# Nanobody design against a TadE-like protein

The target was the TadE-like protein of *Actinopolymorpha pittospori*.

Target sequence: MVTLGMVWVVTAMTLQARCADAARDTARALARGESVLDSEADGRRSAPPGAHIAVGRGGGVATVEVRVDARPAWPVLAHLPPVTVSGRAVVALEPGTP

Starting nanobody: QVQLQESGGGLVQPGGSLRLSCAASGRTFSTSSMGWFRQAPGKGREFVASIGTDDDDTDYTDSVKGRFTISRDNAKNTMYLQMNNLKPEDTATYYCARNDGGWYVLGPDDADHWGQGTQVTVSS

The two are predicted to dock like this:
Amino acid sequence: MVTLGMVWVVTAMTLQARCADAARDTARALARGESVLDSEADGRRSAPPGAHIAVGRGGGVATVEVRVDARPAWPVLAHLPPVTVSGRAVVALEPGTP
Amino acid sequence: QVQLQESGGGLVQPGGSLRLSCAASGRTFSTSSMGWFRQAPGKGREFVASIGTDDDDTDYTDSVKGRFTISRDNAKNTMYLQMNNLKPEDTATYYCARNDGGWYVLGPDDADHWGQGTQVTVSS
């Protein structure tokens, strides 16, 4: 029980780190002037399977949020509610950058 | 309490034009991202076009580029889709979609609100 619970916590932290990496990768692509669709594709490479990547612009910045819902694979823990983990990145855009 | 109402659909000959409108109720239209999707019978909803909070921040699916133009009028809380050079393949129910947080609407999971749909039929 305790050992499986600790493995689950580490798994969730790993997923959160991947979401953060994906958000940063997407944001860097946006800062380079890539389209929204191409930037999402770049970030998808780092993201957990099934993660949702949201992109927005406003006020001279681009914001990226990557989130995923996760549930333990072990039957003994399967009754636990899913955990939503996410990562977020914000980059400044120069005037005229798409 | 956001409601979206599409209008402007109808029957048109191939090569013709239609302009769809999506009137949005509620506050903060200017901070919302919007998009158009379509659904042919027996198929899933397909992305057509998206517009961000700025009216020049647009993206389109490849099959409609050069023929369709998405726009918005924040004073009237309305989004438009100008459809030119319509083809029989464009026949579908067109839905407008909105994200309240200003996130781009590129897929069905990105939409917070949907309209009821308006039918566009392109036939001789």

All structures and binding effects described here were computed, not measured, and may be mistaken.

## Design 1

The edits W103A, Y104M and D109E altered the binder's CDR3 (numbered sequentially along the chain). The starting nanobody had no reliable pose, so the old residues had no assignable contacts. The design was predicted to bind worse and was dropped. It too lacked a dependable pose, leaving the cause unclear.

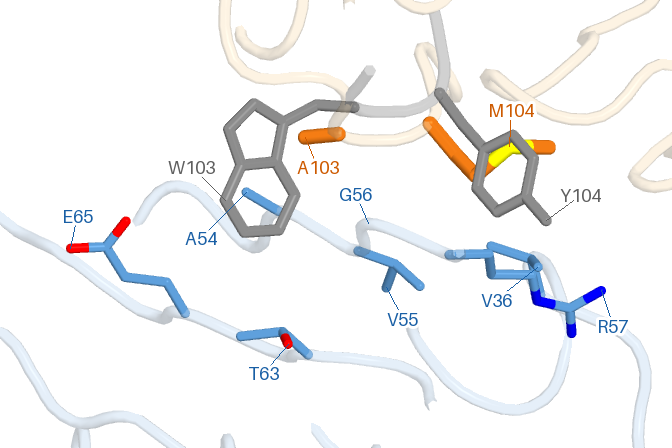
W103A and Y104M near target Val55, Gly56 and Thr63, with old side chains gray, new ones orange and target residues blue. In every panel, a dashed line is a polar contact in that particular model; the text follows the consensus of the predictions, so the two can differ.

## Design 2

D57I in CDR2 accompanied W103T and Y104Q, exchanging an acid for a hydrophobic residue and two aromatics for polar ones. Predicted binding was reduced relative to the start, which remained the current lead. No trustworthy interface emerged to explain why.

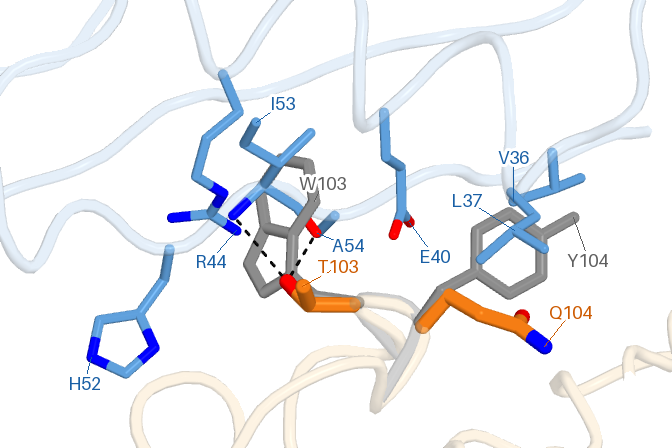
W103T and Y104Q with target Val36, Leu37 and Glu40, the old binder laid onto the new pose.

## Design 3

G102L, W103M and Y104F placed three consecutive hydrophobic residues in CDR3. This design was predicted to bind more weakly than the start and was discarded. Its placement stayed uncertain. All three designs so far had removed Trp103, though never alone.

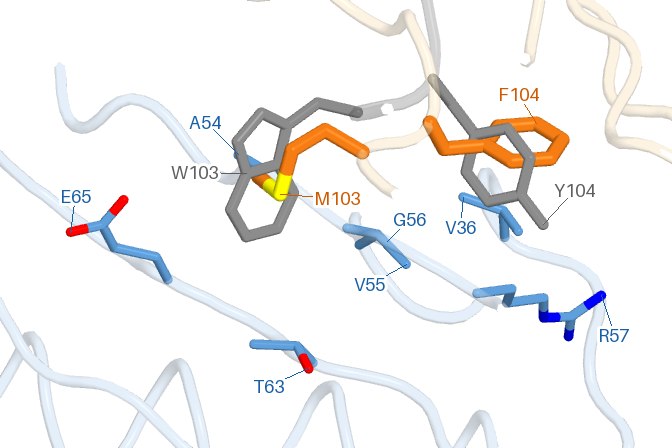
W103M and Y104F near target Val55, Gly56 and Arg57.

## Design 4

D59E lengthened a CDR2 acid, while Y104R and D109W added a positive charge and an indole to CDR3. The prediction was for worse binding than the start, so none was kept. Without a settled pose, no particular edit could be blamed.

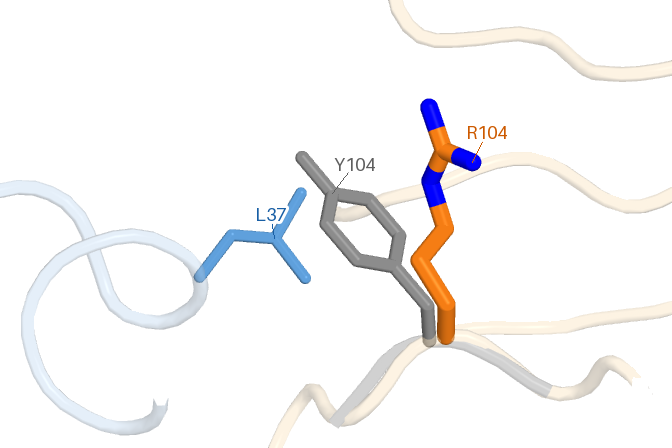
Y104R with target Leu37, the old binder laid onto the new pose.

## Design 5

T53S, D59S and D109N trimmed one side chain and neutralized two acids. Predicted binding was essentially unchanged, and the starting nanobody remained the current lead. The pose was still unresolved.

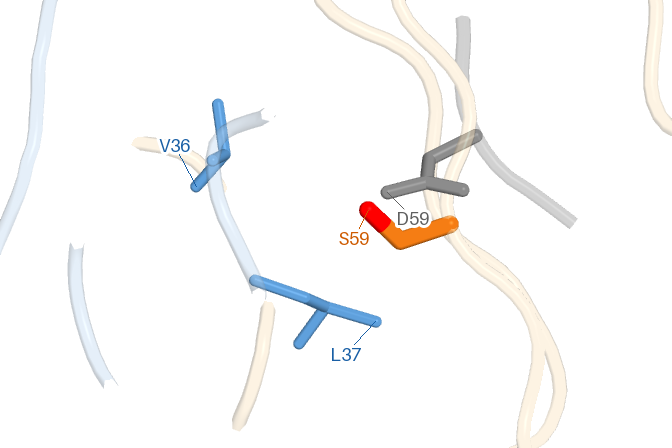
D59S near target Val36 and Leu37.

## Design 6

The single edit D57H replaced a CDR2 aspartate, whose contacts were unknown, with histidine. The design was predicted to bind better and became the current lead.

A credible pose appeared, with binder His57 hydrogen-bonded to target Arg57. A neutral imidazole can accept a hydrogen bond from arginine while offering a flat surface for packing. That combination may explain its advantage over aspartate, which charge alone would have favored.

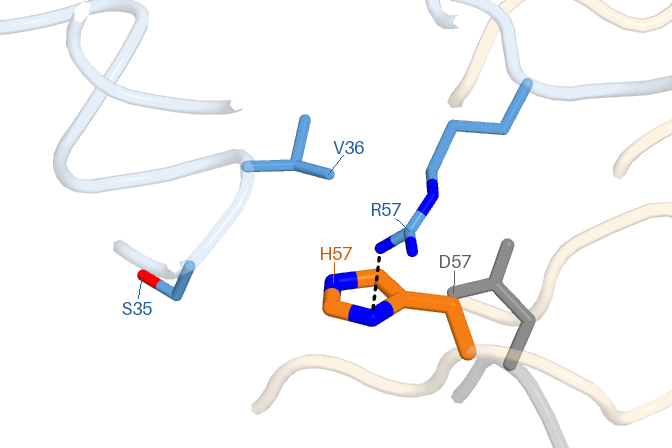
D57H with target Ser35, Val36 and Arg57.

## Design 7

Y104Q, L106Y and D110F changed CDR3. Binder Tyr104 had lain against target Val36, Val55, Gly56 and Arg57, sharing a backbone hydrogen bond with Val55. Binder Leu106 had touched target Val36 and Leu37, and binder Asp110 had hydrogen-bonded to target His52. Predicted binding improved, and all three edits entered the current lead.

Gln104 retained the backbone bond but packed only against Val55. Tyr106 extended the leucine's contacts to target Glu40 and Val55 and hydrogen-bonded to the backbone of target Ile53. Phe110 covered target His52, Ile53 and Ala54. Target Arg57 traded its bond with binder His57 for a salt bridge to binder Asp59. The new rings plausibly buried more of the target's strand and neighboring helix, although no edit's share was isolated.

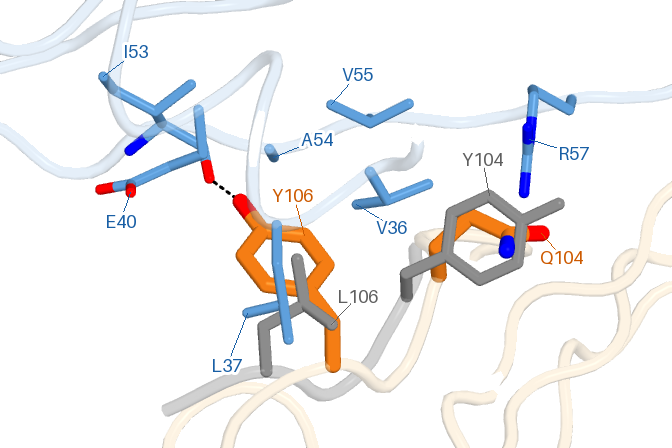
Y104Q and L106Y among target Val36, Glu40, Ile53 and Val55.

## Design 8

G102S, Y106G and F110L were applied together. Binder Gly102 had only grazed target Val55 through Arg57, whereas Tyr106 bridged helix and strand and Phe110 covered target His52 through Ala54. The design was predicted to bind far more weakly and was rejected. No reliable pose survived, probably because both rings and their packing were removed.

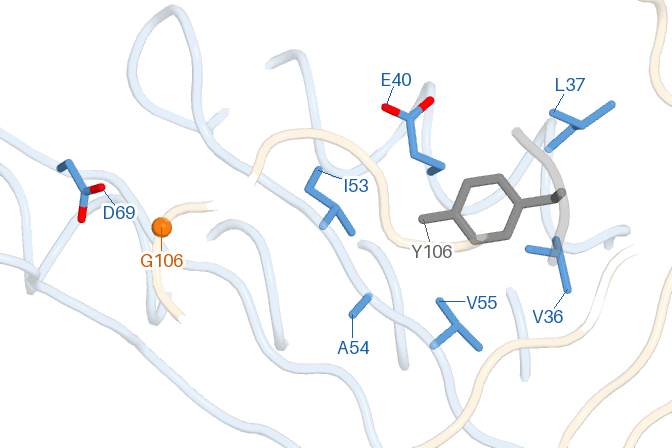
Y106G laid onto the earlier design's pose, near target Val36, Leu37, Glu40 and Ile53.

## Design 9

This design combined D59E, Y106W and F110L. Binder Asp59 had contacted target Ser35 and Val36, hydrogen-bonded to the Val36 backbone and paired with target Arg57. Tyr106 and Phe110 had held the contacts just described. Predicted binding was greatly reduced, and the current lead stood.

The pose again became uncertain. Glutamate may have been too long for the aspartate's bonds, and tryptophan lacks tyrosine's hydroxyl, but these effects could not be separated from that of F110L.

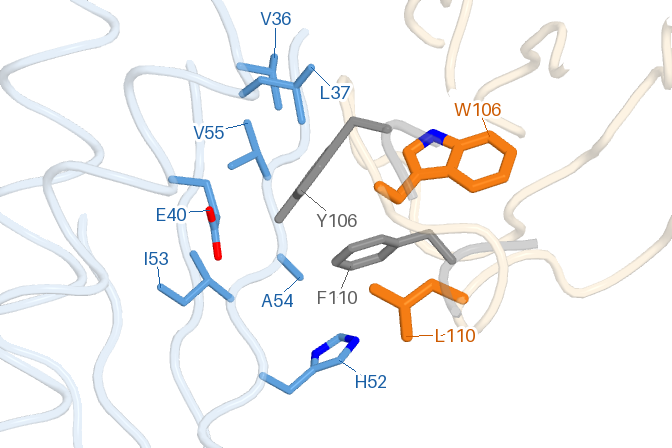
Y106W and F110L laid onto the earlier design's pose, near target Val36, Glu40, His52 and Ile53.

## Design 10

The edits were T53G, G107H and D109F. Binder Thr53 had brushed target Arg57 and Gly58, Gly107 had no persistent contact, and Asp109 had lightly touched target His52. The design was predicted to bind more tightly and became the current lead.

Phe109 took over packing against His52 from Phe110. Gly53 only skimmed Arg57, and His107 made no lasting contact. Binder Asp54 now rested on target Gly58, and binder His57 regained its bond to target Arg57. Binder Asp59 lost its salt bridge, and Tyr106 its contact with target Val55. The added ring and the room freed in CDR2 may both have helped.

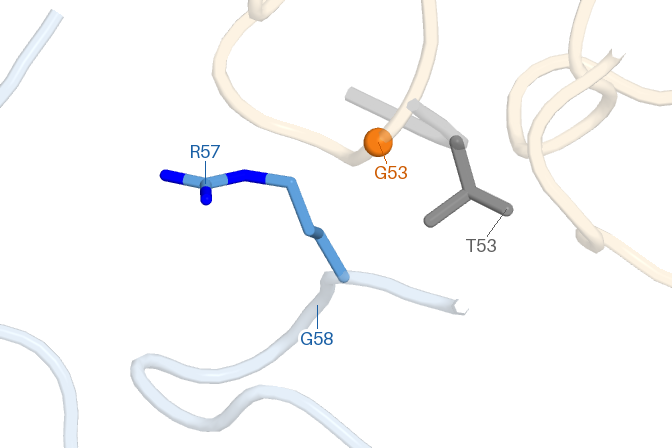
T53G beside target Arg57 and Gly58.

## Design 11

W103K alone replaced the binder tryptophan that lay across target Ala54, Val55, Gly56 and Thr63. The design was predicted to bind much worse and was set aside.

The lysine variant had no dependable pose. Those small target residues probably form a shallow surface that suits a broad indole better than a flexible, charged chain.

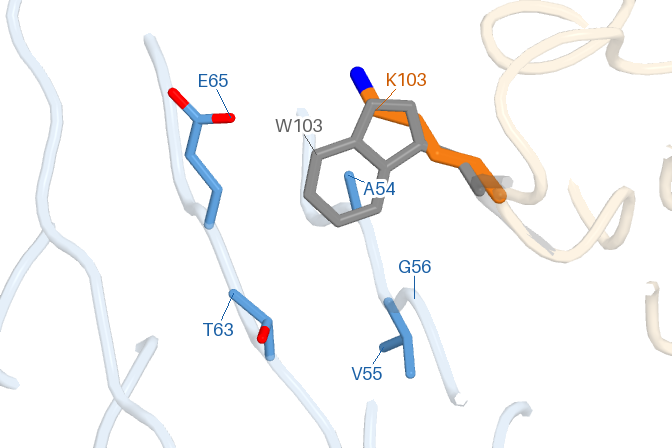
W103K near target Ala54, Val55, Gly56 and Thr63.

## Design 12

G53E, W103N and Q104I came next. Binder Gly53 had skimmed target Arg57, Trp103 had covered the shallow patch, and Gln104 had packed against and backbone-bonded to target Val55. Predicted binding was sharply reduced, so the current lead was retained. The pose was lost, as with W103K, suggesting that removing the indole could have been sufficient.

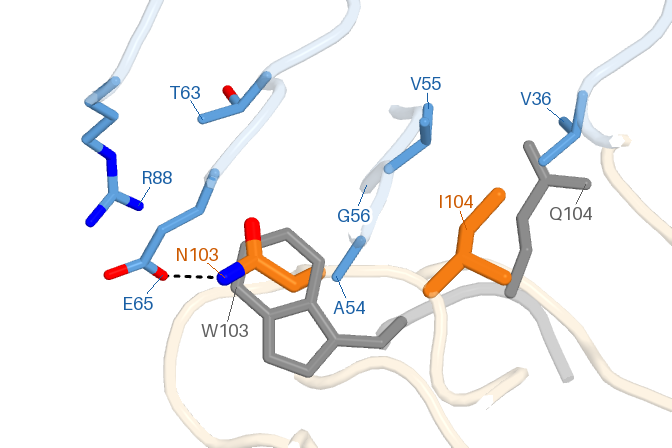
W103N and Q104I near target Ala54, Val55, Gly56 and Thr63.

## Design 13

G102L, Y106H and F109I altered CDR3. Binder Gly102 had grazed the target strand, Tyr106 had touched target Val36 and Glu40 while bonding to the Ile53 backbone, and Phe109 had rested on target His52. The design was predicted to bind more weakly and was not carried forward.

Leu102 remained peripheral, and Ile109 still met His52. His106 kept the backbone bond but contacted target Leu37 instead of Glu40. Binder Asp59 gained hydrogen bonds to target Ser35 and the Leu37 backbone, while binder His57 lost its bond to target Arg57. Smaller side chains at 106 and 109 may have fitted less fully, though the contacts gave no clear explanation.

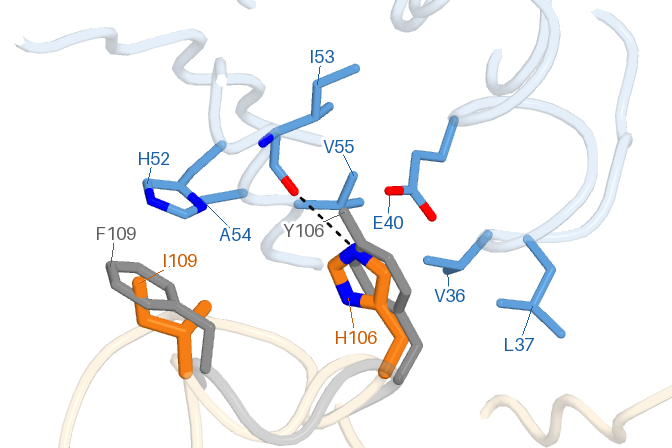
Y106H and F109I with target Val36, Leu37, Glu40 and His52.

## Design 14

F110L alone replaced the binder ring lying on target Ile53 and Ala54. Predicted binding was reduced, and phenylalanine was kept.

Leu110 reached only Ala54. Binder Gln104 also stopped packing against target Val55, and binder His57 lost its bond to target Arg57. Hydrophobicity alone was apparently insufficient, with the ring's reach perhaps steadying the wider interface.

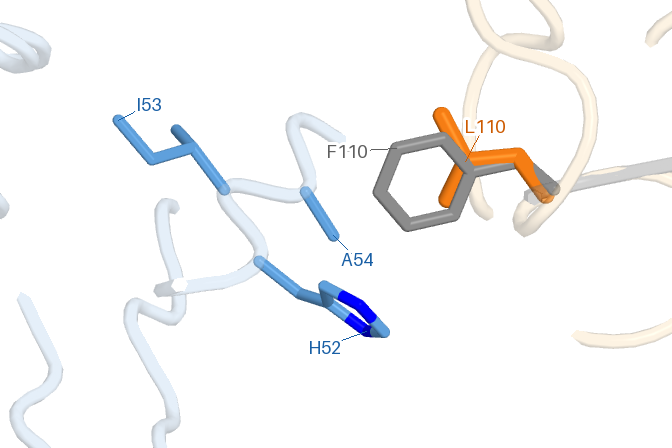
F110L beside target His52, Ile53 and Ala54.

## Design 15

H57D and F109D restored two starting aspartates, and Y106F removed a hydroxyl. Binder His57 had packed against target Arg57 and Pro98, hydrogen-bonding to the former and to the latter's backbone. Binder Tyr106 had bonded to the backbone of target Ile53, and Phe109 had covered target His52. The prediction was for far worse binding, and the edits were discarded.

No reliable pose remained. Several contacts were probably sacrificed together, so the hydroxyl's own contribution stayed unknown.

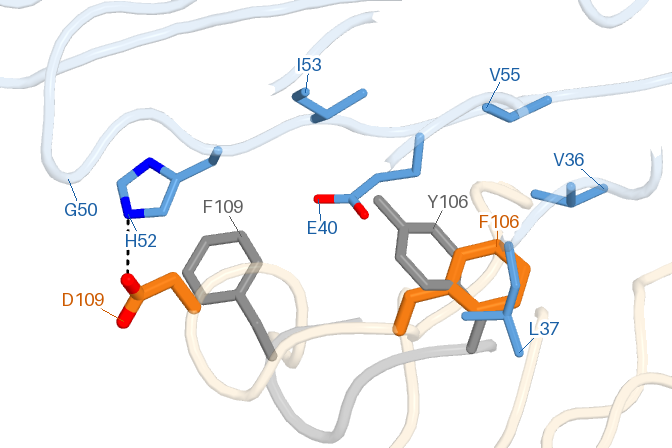
Y106F and F109D near target Val36, Glu40, His52 and Ile53.

## Design 16

G53L, D55G and F110I were combined. Binder Gly53 had skimmed target Arg57, Asp55 had no regular partner, and Phe110 had covered target Ile53 and Ala54. The design was predicted to bind much more weakly, leaving the current lead in place.

Leu53 and Gly55 made no stable contacts, and Ile110 only grazed Ile53. Binder Asp54 lost its hold on target Gly58 and Gly59, and binder His57 its bond to target Arg57. Some contacts formed, but evidently did not compensate: binder Asp59, Tyr106 and His107 engaged target Arg57, Val55 and Glu40, respectively. Poorer coverage at 110 and a displaced CDR2 were plausible causes.

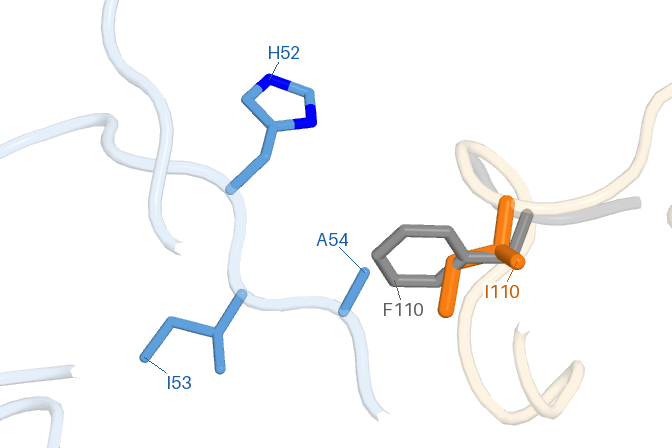
F110I beside target His52, Ile53 and Ala54.

## The resulting nanobody

Design 10 was the best overall, carrying T53G, D57H, Y104Q, L106Y, G107H, D109F and D110F. It was predicted to bind far better than the start, with moderate confidence in its interface.

Final sequence: QVQLQESGGGLVQPGGSLRLSCAASGRTFSTSSMGWFRQAPGKGREFVASIGGDDDHTDYTDSVKGRFTISRDNAKNTMYLQMNNLKPEDTATYYCARNDGGWQVYHPFFADHWGQGTQVTVSS

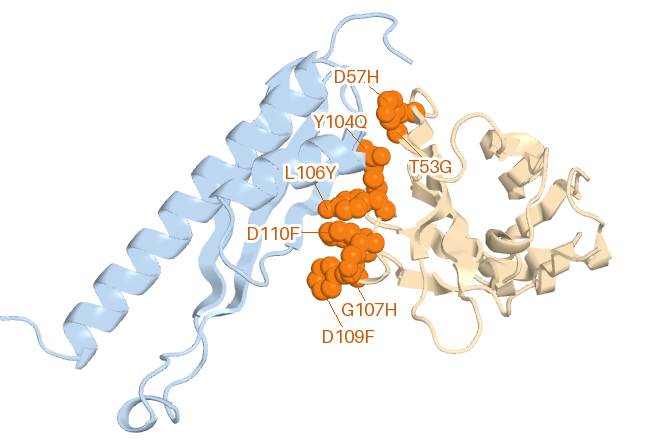
The final complex, with the target pale blue, the binder pale orange and side chains differing from the start as orange spheres.

## What the predictions favored

The predictions favored an aromatic CDR3 laid along the target strand from His52 to Gly56. Single edits supported tryptophan at binder position 103, over target Ala54 through Gly56 and Thr63, and phenylalanine at 110, over target Ile53 and Ala54. Combined edits suggested phenylalanine at 109 against target His52, and tyrosine at 106 to meet target Val36, Glu40 and the Ile53 backbone. Position 104 bonded to target Val55 through its backbone, as either tyrosine or glutamine.

In CDR2, histidine was preferred to aspartate at 57, facing target Arg57 and Pro98. Binder Asp54 and Asp59 supplied hydrogen bonds to the backbones of target Gly59 and Val36, respectively, while framework Phe47 covered target Leu37.

The clearest changes to avoid were a lysine in place of Trp103 and an aliphatic residue in place of Phe110. Replacing Tyr106 or enlarging binder Gly53 also accompanied weaker predicted binding, though only alongside other edits.